# Substitutions in a minibinder against a hydrogenase maturation protease

The target was a hydrogenase maturation protease from Flavobacteriales. Its binding site combined hydrophobic side chains on helices with loops rich in polar and aromatic residues.

Target sequence: MKGSGSDILIIGIGNSGRADDGLGWAFVDRIRESLPDRVDYAYNYQLQIEDAELISHYSRVYFVDAHIMEWDEGFTLDPCTPKANQGFTTHELEPGAVLYLAETLYHKKPEAFILGITGLNFELKTGLSEGAEQNLARALNYFNENVLNLIT

Starting binder, 93 residues: NEILDIILKELATETEIAEDDTMSAQRILKDLEDELENETSDDTKEELEEKISVLEEIISWLYGFQGSLLKEKIATEKMKADVAAGLGSSSNN

The binder engaged the site with two helices. On the first, Glu10 paired with target Arg18, Thr13, Glu14 and Ile17 gathered around target Tyr45, and Asp21 met the backbone of target Ile49. The second ran from target His107, past Leu105 and Phe88, to His91. All structures and binding outcomes described here were predicted by computer, and none was measured.

Each trial was made on the template, meaning the best design up to that point, and compared with it.

## Trial 1: Asp21Leu

Asp21Leu was computed to be strongly unfavorable. Asp21 had rested against target Gln48 and Ile49 and hydrogen-bonded to the Ile49 backbone, whereas the variant could not be placed reliably on the target. Leucine's side chain cannot form that bond, which probably removed an anchor.

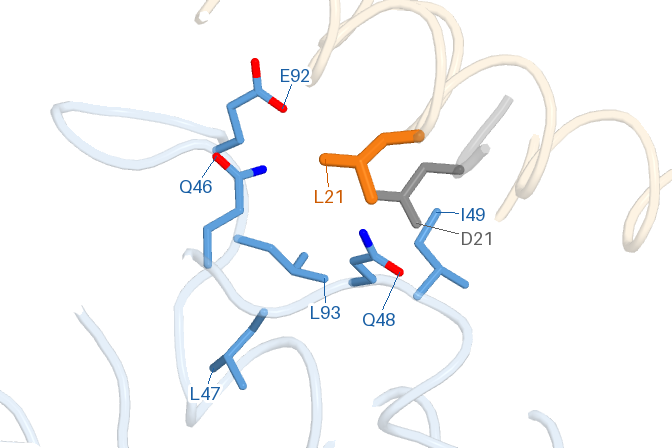
Asp21Leu near target Gln48 and Ile49, with the old side chain in gray, the new one in orange and target residues in blue. Each close-up shows one of several predicted models, with close polar atoms joined by dashes; the text follows the consensus of the predictions, so the two can differ.

## Trial 2: Asp21Thr

Asp21Thr gave a much poorer predicted binder, again without a dependable binding mode. Threonine can hydrogen-bond, but it is neutral, branched and shorter in reach. Polarity alone was apparently not enough to engage the backbone of target Ile49.

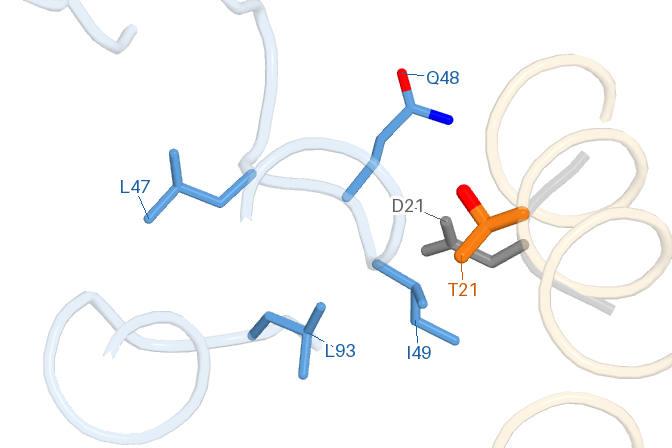
Asp21Thr, laid onto the earlier design's pose, beside target Leu47, Gln48, Ile49 and Leu93.

## Trial 3: Ile3Lys and Ile17Ala

Together, Ile3Lys and Ile17Ala left predicted binding essentially unchanged and were not kept. Lys3 lay against target Leu124, which Ile3 had only grazed. Ala17 gave up isoleucine's packing with target Tyr45 and Gln48 but made a backbone hydrogen bond to Gln48, while binder Trp61 lost target Thr90. Gains and losses may have cancelled, or neither substitution mattered much.

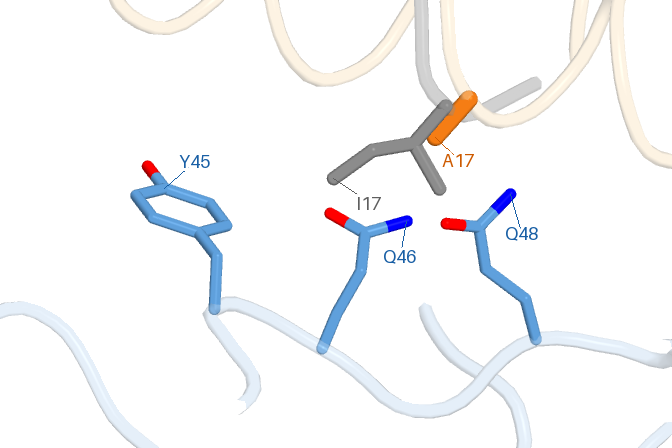
Ile17Ala with target Tyr45, Gln46 and Gln48.

## Trial 4: Ala25Ser

With Ala25Ser, the design was predicted to bind far more weakly. Ala25 had only brushed target Ile49, yet the serine variant yielded no trustworthy complex. A hydroxyl may be costly to bury beside that hydrophobic side chain, though so light a contact hardly explained the size of the effect.

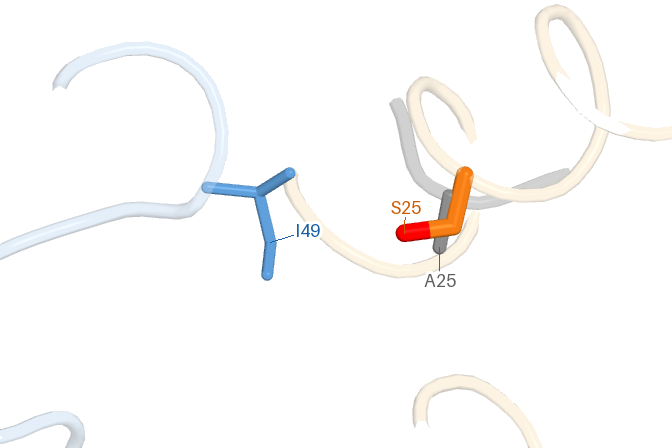
Ala25Ser next to target Ile49.

## Trial 5: Ile58Phe

Ile58Phe was computed to be favorable and entered the template. Like isoleucine, the phenylalanine contacted target Ile49 and Phe88, but it reached Leu93 in place of Leu101. Elsewhere, binder Ile28 gained packing with target Ile49 and binder Ile17 a backbone hydrogen bond to target Gln48, although Trp61 parted from target Thr90. The larger ring plausibly filled this hydrophobic patch better and helped seat the first helix.

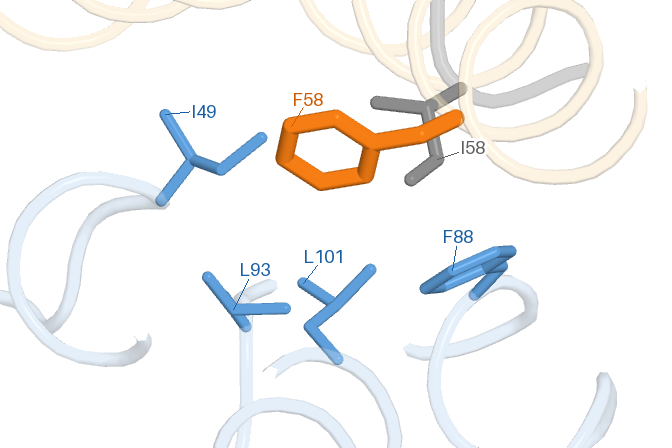
Ile58Phe among target Ile49, Phe88, Leu93 and Leu101.

## Trial 6: Asp20Thr and Ile28Tyr

Combining Asp20Thr with Ile28Tyr produced a far poorer predicted binder. Asp20 had hydrogen-bonded to target Gln48, close to the like charge of Glu50, and Ile28 had leaned on target Ile49. The variant had no reliable placement. Any relief of charge repulsion was presumably outweighed by a lost hydrogen bond, the bulk of tyrosine, or both.

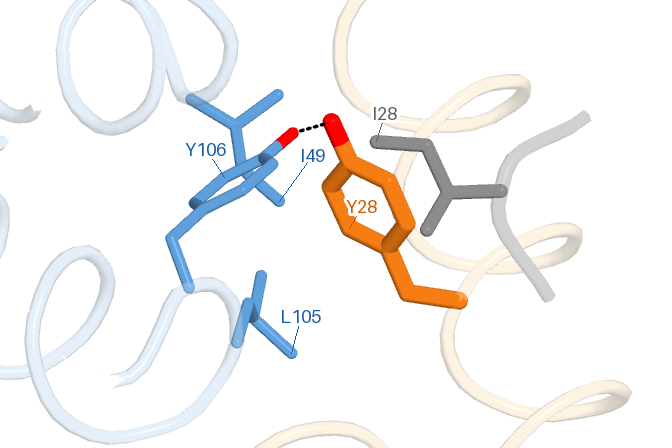
Ile28Tyr with target Ile49, Leu105 and Tyr106.

## Trial 7: Ile28Arg

On its own, Ile28Arg was computed to be highly unfavorable. Arginine abandoned the packing with target Ile49 and made only glancing contact with Tyr106. Binder Asp21 gained a hydrogen bond to target Gln48, and Asp20 no longer sat near target Glu50, but these changes did not compensate. Position 28 seemed to need a compact hydrophobic group, a reading also compatible with the tyrosine variant.

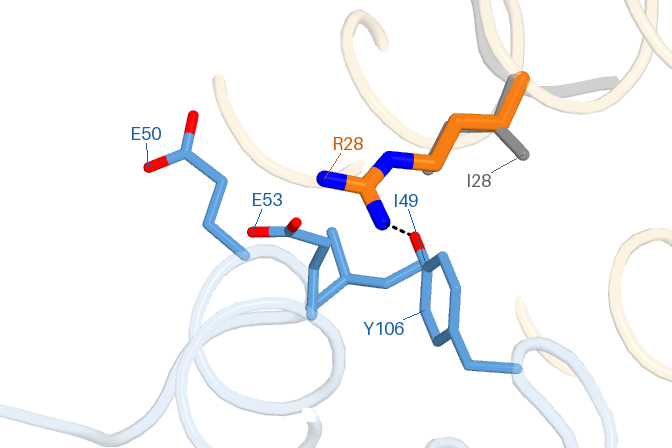
Ile28Arg near target Ile49, Glu50, Glu53 and Tyr106.

## Trial 8: Asp20Pro

The Asp20Pro variant was predicted to bind much more weakly, and its position on the target was uncertain. Proline could not reproduce the aspartate's hydrogen bond to target Gln48. Lacking an amide hydrogen, it may also have distorted the helix immediately before binder Asp21.

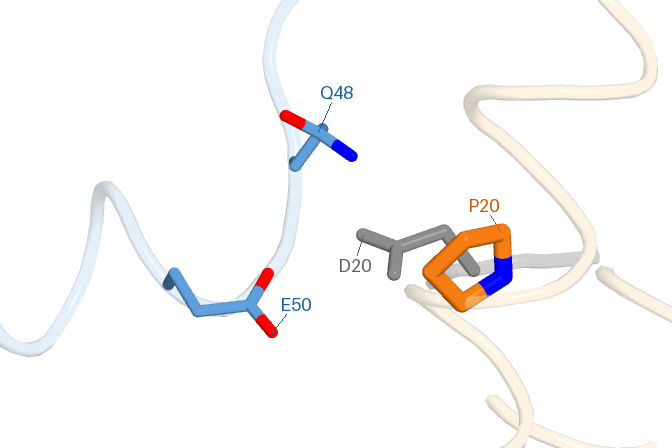
Asp20Pro beside target Gln48 and Glu50.

## Trial 9: Glu14Asp and Val54Met

Glu14Asp with Val54Met made a much poorer predicted binder. Position 14 exchanged packing against target Tyr45 for a hydrogen bond to it. Met54 kept valine's contacts with target Tyr100 and Thr104 and added Leu101 and Leu105. Among other shifts, binder Lys51 lost its packing with target Leu105, Ile28 lost target Ile49, and Ile17 lost its backbone bond to target Gln48. Methionine may have crowded the interface, but its effect could not be separated from that of Asp14.

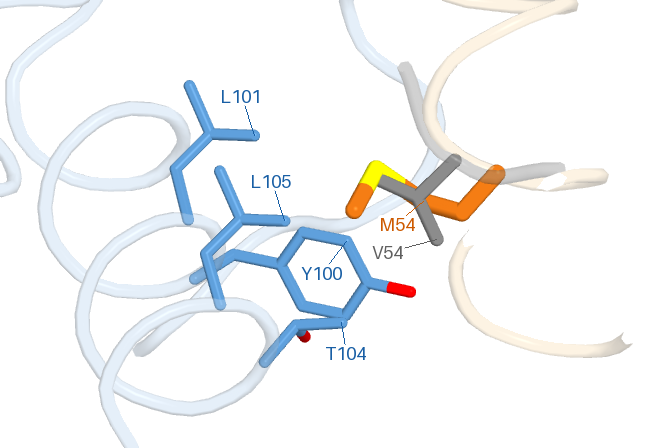
Val54Met with target Tyr100, Leu101, Thr104 and Leu105.

## Trial 10: Glu47Asp

The design carrying Glu47Asp was predicted to bind more tightly and became the template, with Phe58 retained. Both acids hydrogen-bonded to target His107. Binder Lys51 lost its own bond to that histidine, and Ile17 picked up target Gln46. A shorter side chain might hold the same bond at less cost in flexibility, but the contacts offered no clear explanation.

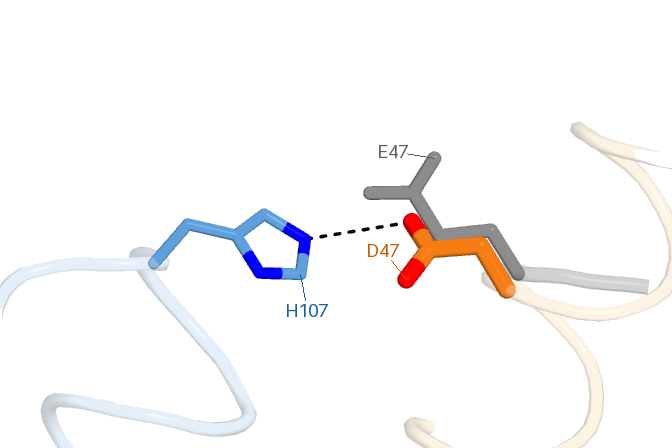
Glu47Asp next to target His107.

## Trial 11: Glu10Ile and Trp61Phe

The pairing of Glu10Ile and Trp61Phe was computed to be strongly unfavorable. Glu10 had made a salt bridge with target Arg18 and a hydrogen bond to Asn15, whereas isoleucine merely skimmed Arg18, Tyr45 and Leu124. Trp61 had covered target Glu92 and Leu93, while the smaller ring sat against Phe88, Thr90 and His91. Binder Val54 also lost target Tyr100. Removing the charge pair was a likely cost, though the ring change could have contributed.

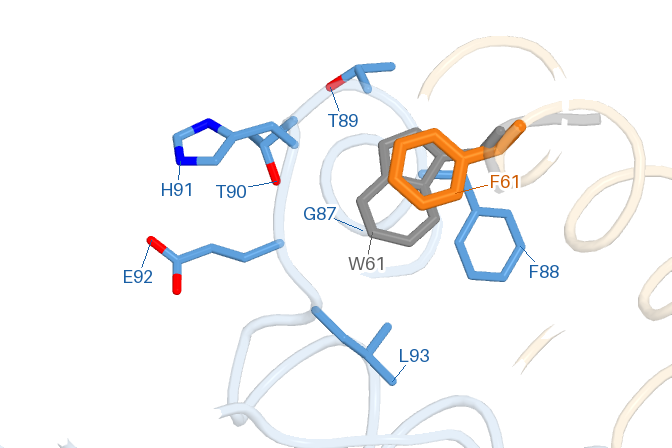
Trp61Phe along the target segment from Gly87 to Leu93.

## Trial 12: Ile7Lys

Ile7Lys was computed to be about neutral and was not carried forward. Ile7 had been in marginal contact with target Arg18, and lysine found no lasting partner, which suggested a position at the edge of the interface.

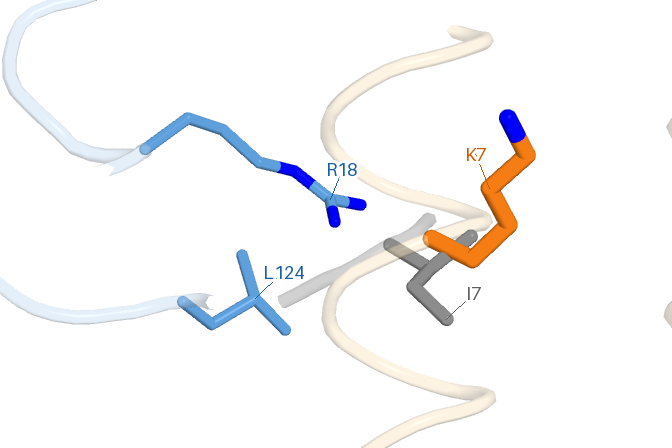
Ile7Lys with target Arg18 and Leu124.

## Trial 13: Leu55Val and Phe65Val

Leu55Val and Phe65Val together gave a better predicted binder, and both joined the template. Each valine kept its predecessor's partner, target Leu105 for position 55 and target His91 for position 65. The gains came on the first helix, where Ser24 met target Glu50, Arg27 formed a salt bridge with it, and Ala25 closed onto target Ile49. In exchange, binder Ile17, Asp21 and Val54 lost packing with target Gln46, Ile49 and Tyr100, respectively. Smaller side chains may have let the binder settle differently, although neither substitution was tested alone.

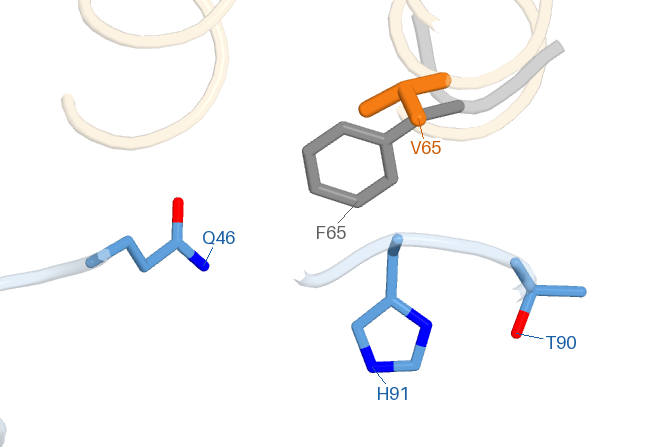
Phe65Val near target Gln46, Thr90 and His91.

## Trial 14: Met79Glu

Met79Glu made no appreciable difference to predicted binding, so the template kept methionine. Neither side chain held a contact with the target, and a new contact between binder Leu69 and target His91 brought no evident benefit.

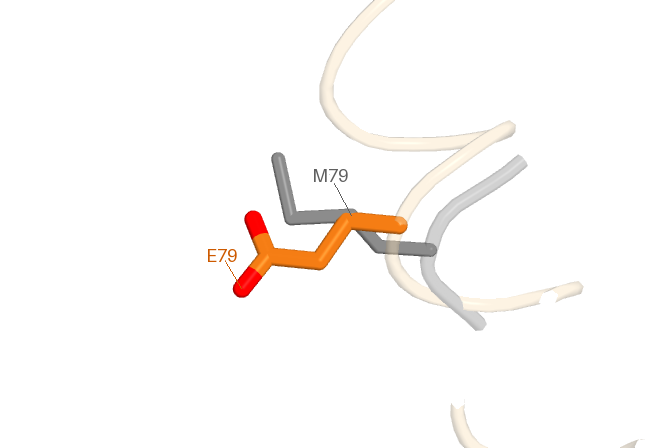
Met79Glu, with no target residue close enough to be drawn.

## Trial 15: Glu10Ile and Asp21Glu

With Glu10Ile and Asp21Glu, the design was predicted to bind far more weakly. Ile10 again forfeited the bonds to target Asn15 and Arg18. Glu21 preserved the hydrogen bond to the target Ile49 backbone and added packing with that residue. However, binder Ile17 lost its backbone bond to target Gln48, Ala25 its packing with Ile49, and Arg27 its salt bridge with Glu50. Both variants containing Ile10 fared badly, which pointed to Glu10 without isolating it, since the longer acid at 21 could also have displaced the helix.

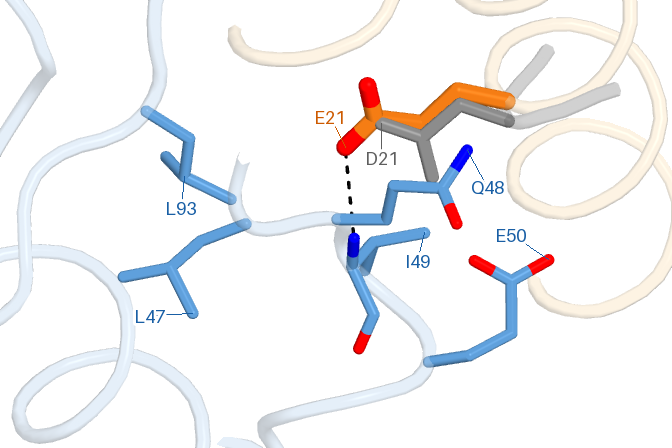
Asp21Glu among target Leu47, Gln48, Ile49, Glu50 and Leu93.

## The best design

The best design carried Glu47Asp, Leu55Val, Ile58Phe and Phe65Val, and was predicted to bind far more tightly than the start, with a confidently modelled interface.

Final sequence: NEILDIILKELATETEIAEDDTMSAQRILKDLEDELENETSDDTKEDLEEKISVVEEFISWLYGVQGSLLKEKIATEKMKADVAAGLGSSSNN

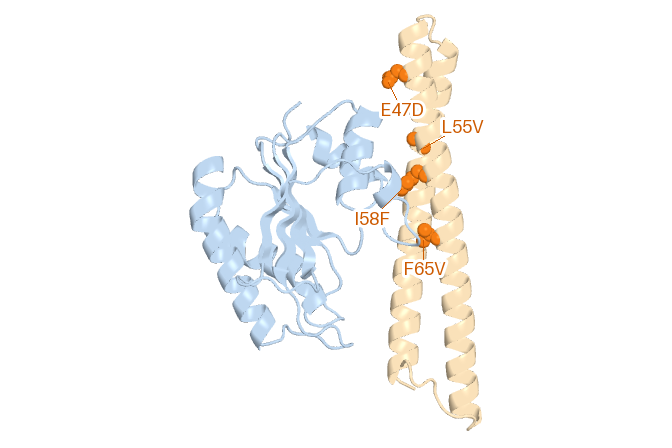
The whole final complex, with the target in pale blue, the binder in pale orange and the side chains that differ from the start as orange spheres.

## What this target wants from a binder

The predictions favored a close hydrophobic fit around target Ile49, supplied by alanine at binder position 25, isoleucine at 28 and phenylalanine at 58. Beside that cluster, they favored aspartate at 21 for the Ile49 backbone and probably aspartate at 20. Binder Ser24 and Arg27 complemented target Glu50.

Farther out, the preferred design placed glutamate at 10 against target Asn15 and Arg18, the shorter aspartate at 47 against target His107, and tryptophan at 61 across the target loop from Phe88 to Leu93. Valines at 55 and 65 were favored as a pair. The evidence for positions 10, 14, 54 and 61 came only from double substitutions.

The predictions argued against removing the acid at 21, placing proline at 20, or putting serine at 25 or arginine at 28, and more tentatively against a hydrophobic residue at 10. Positions 7 and 79, and 3 and 17 changed together, tolerated the substitutions tried but gained nothing from them.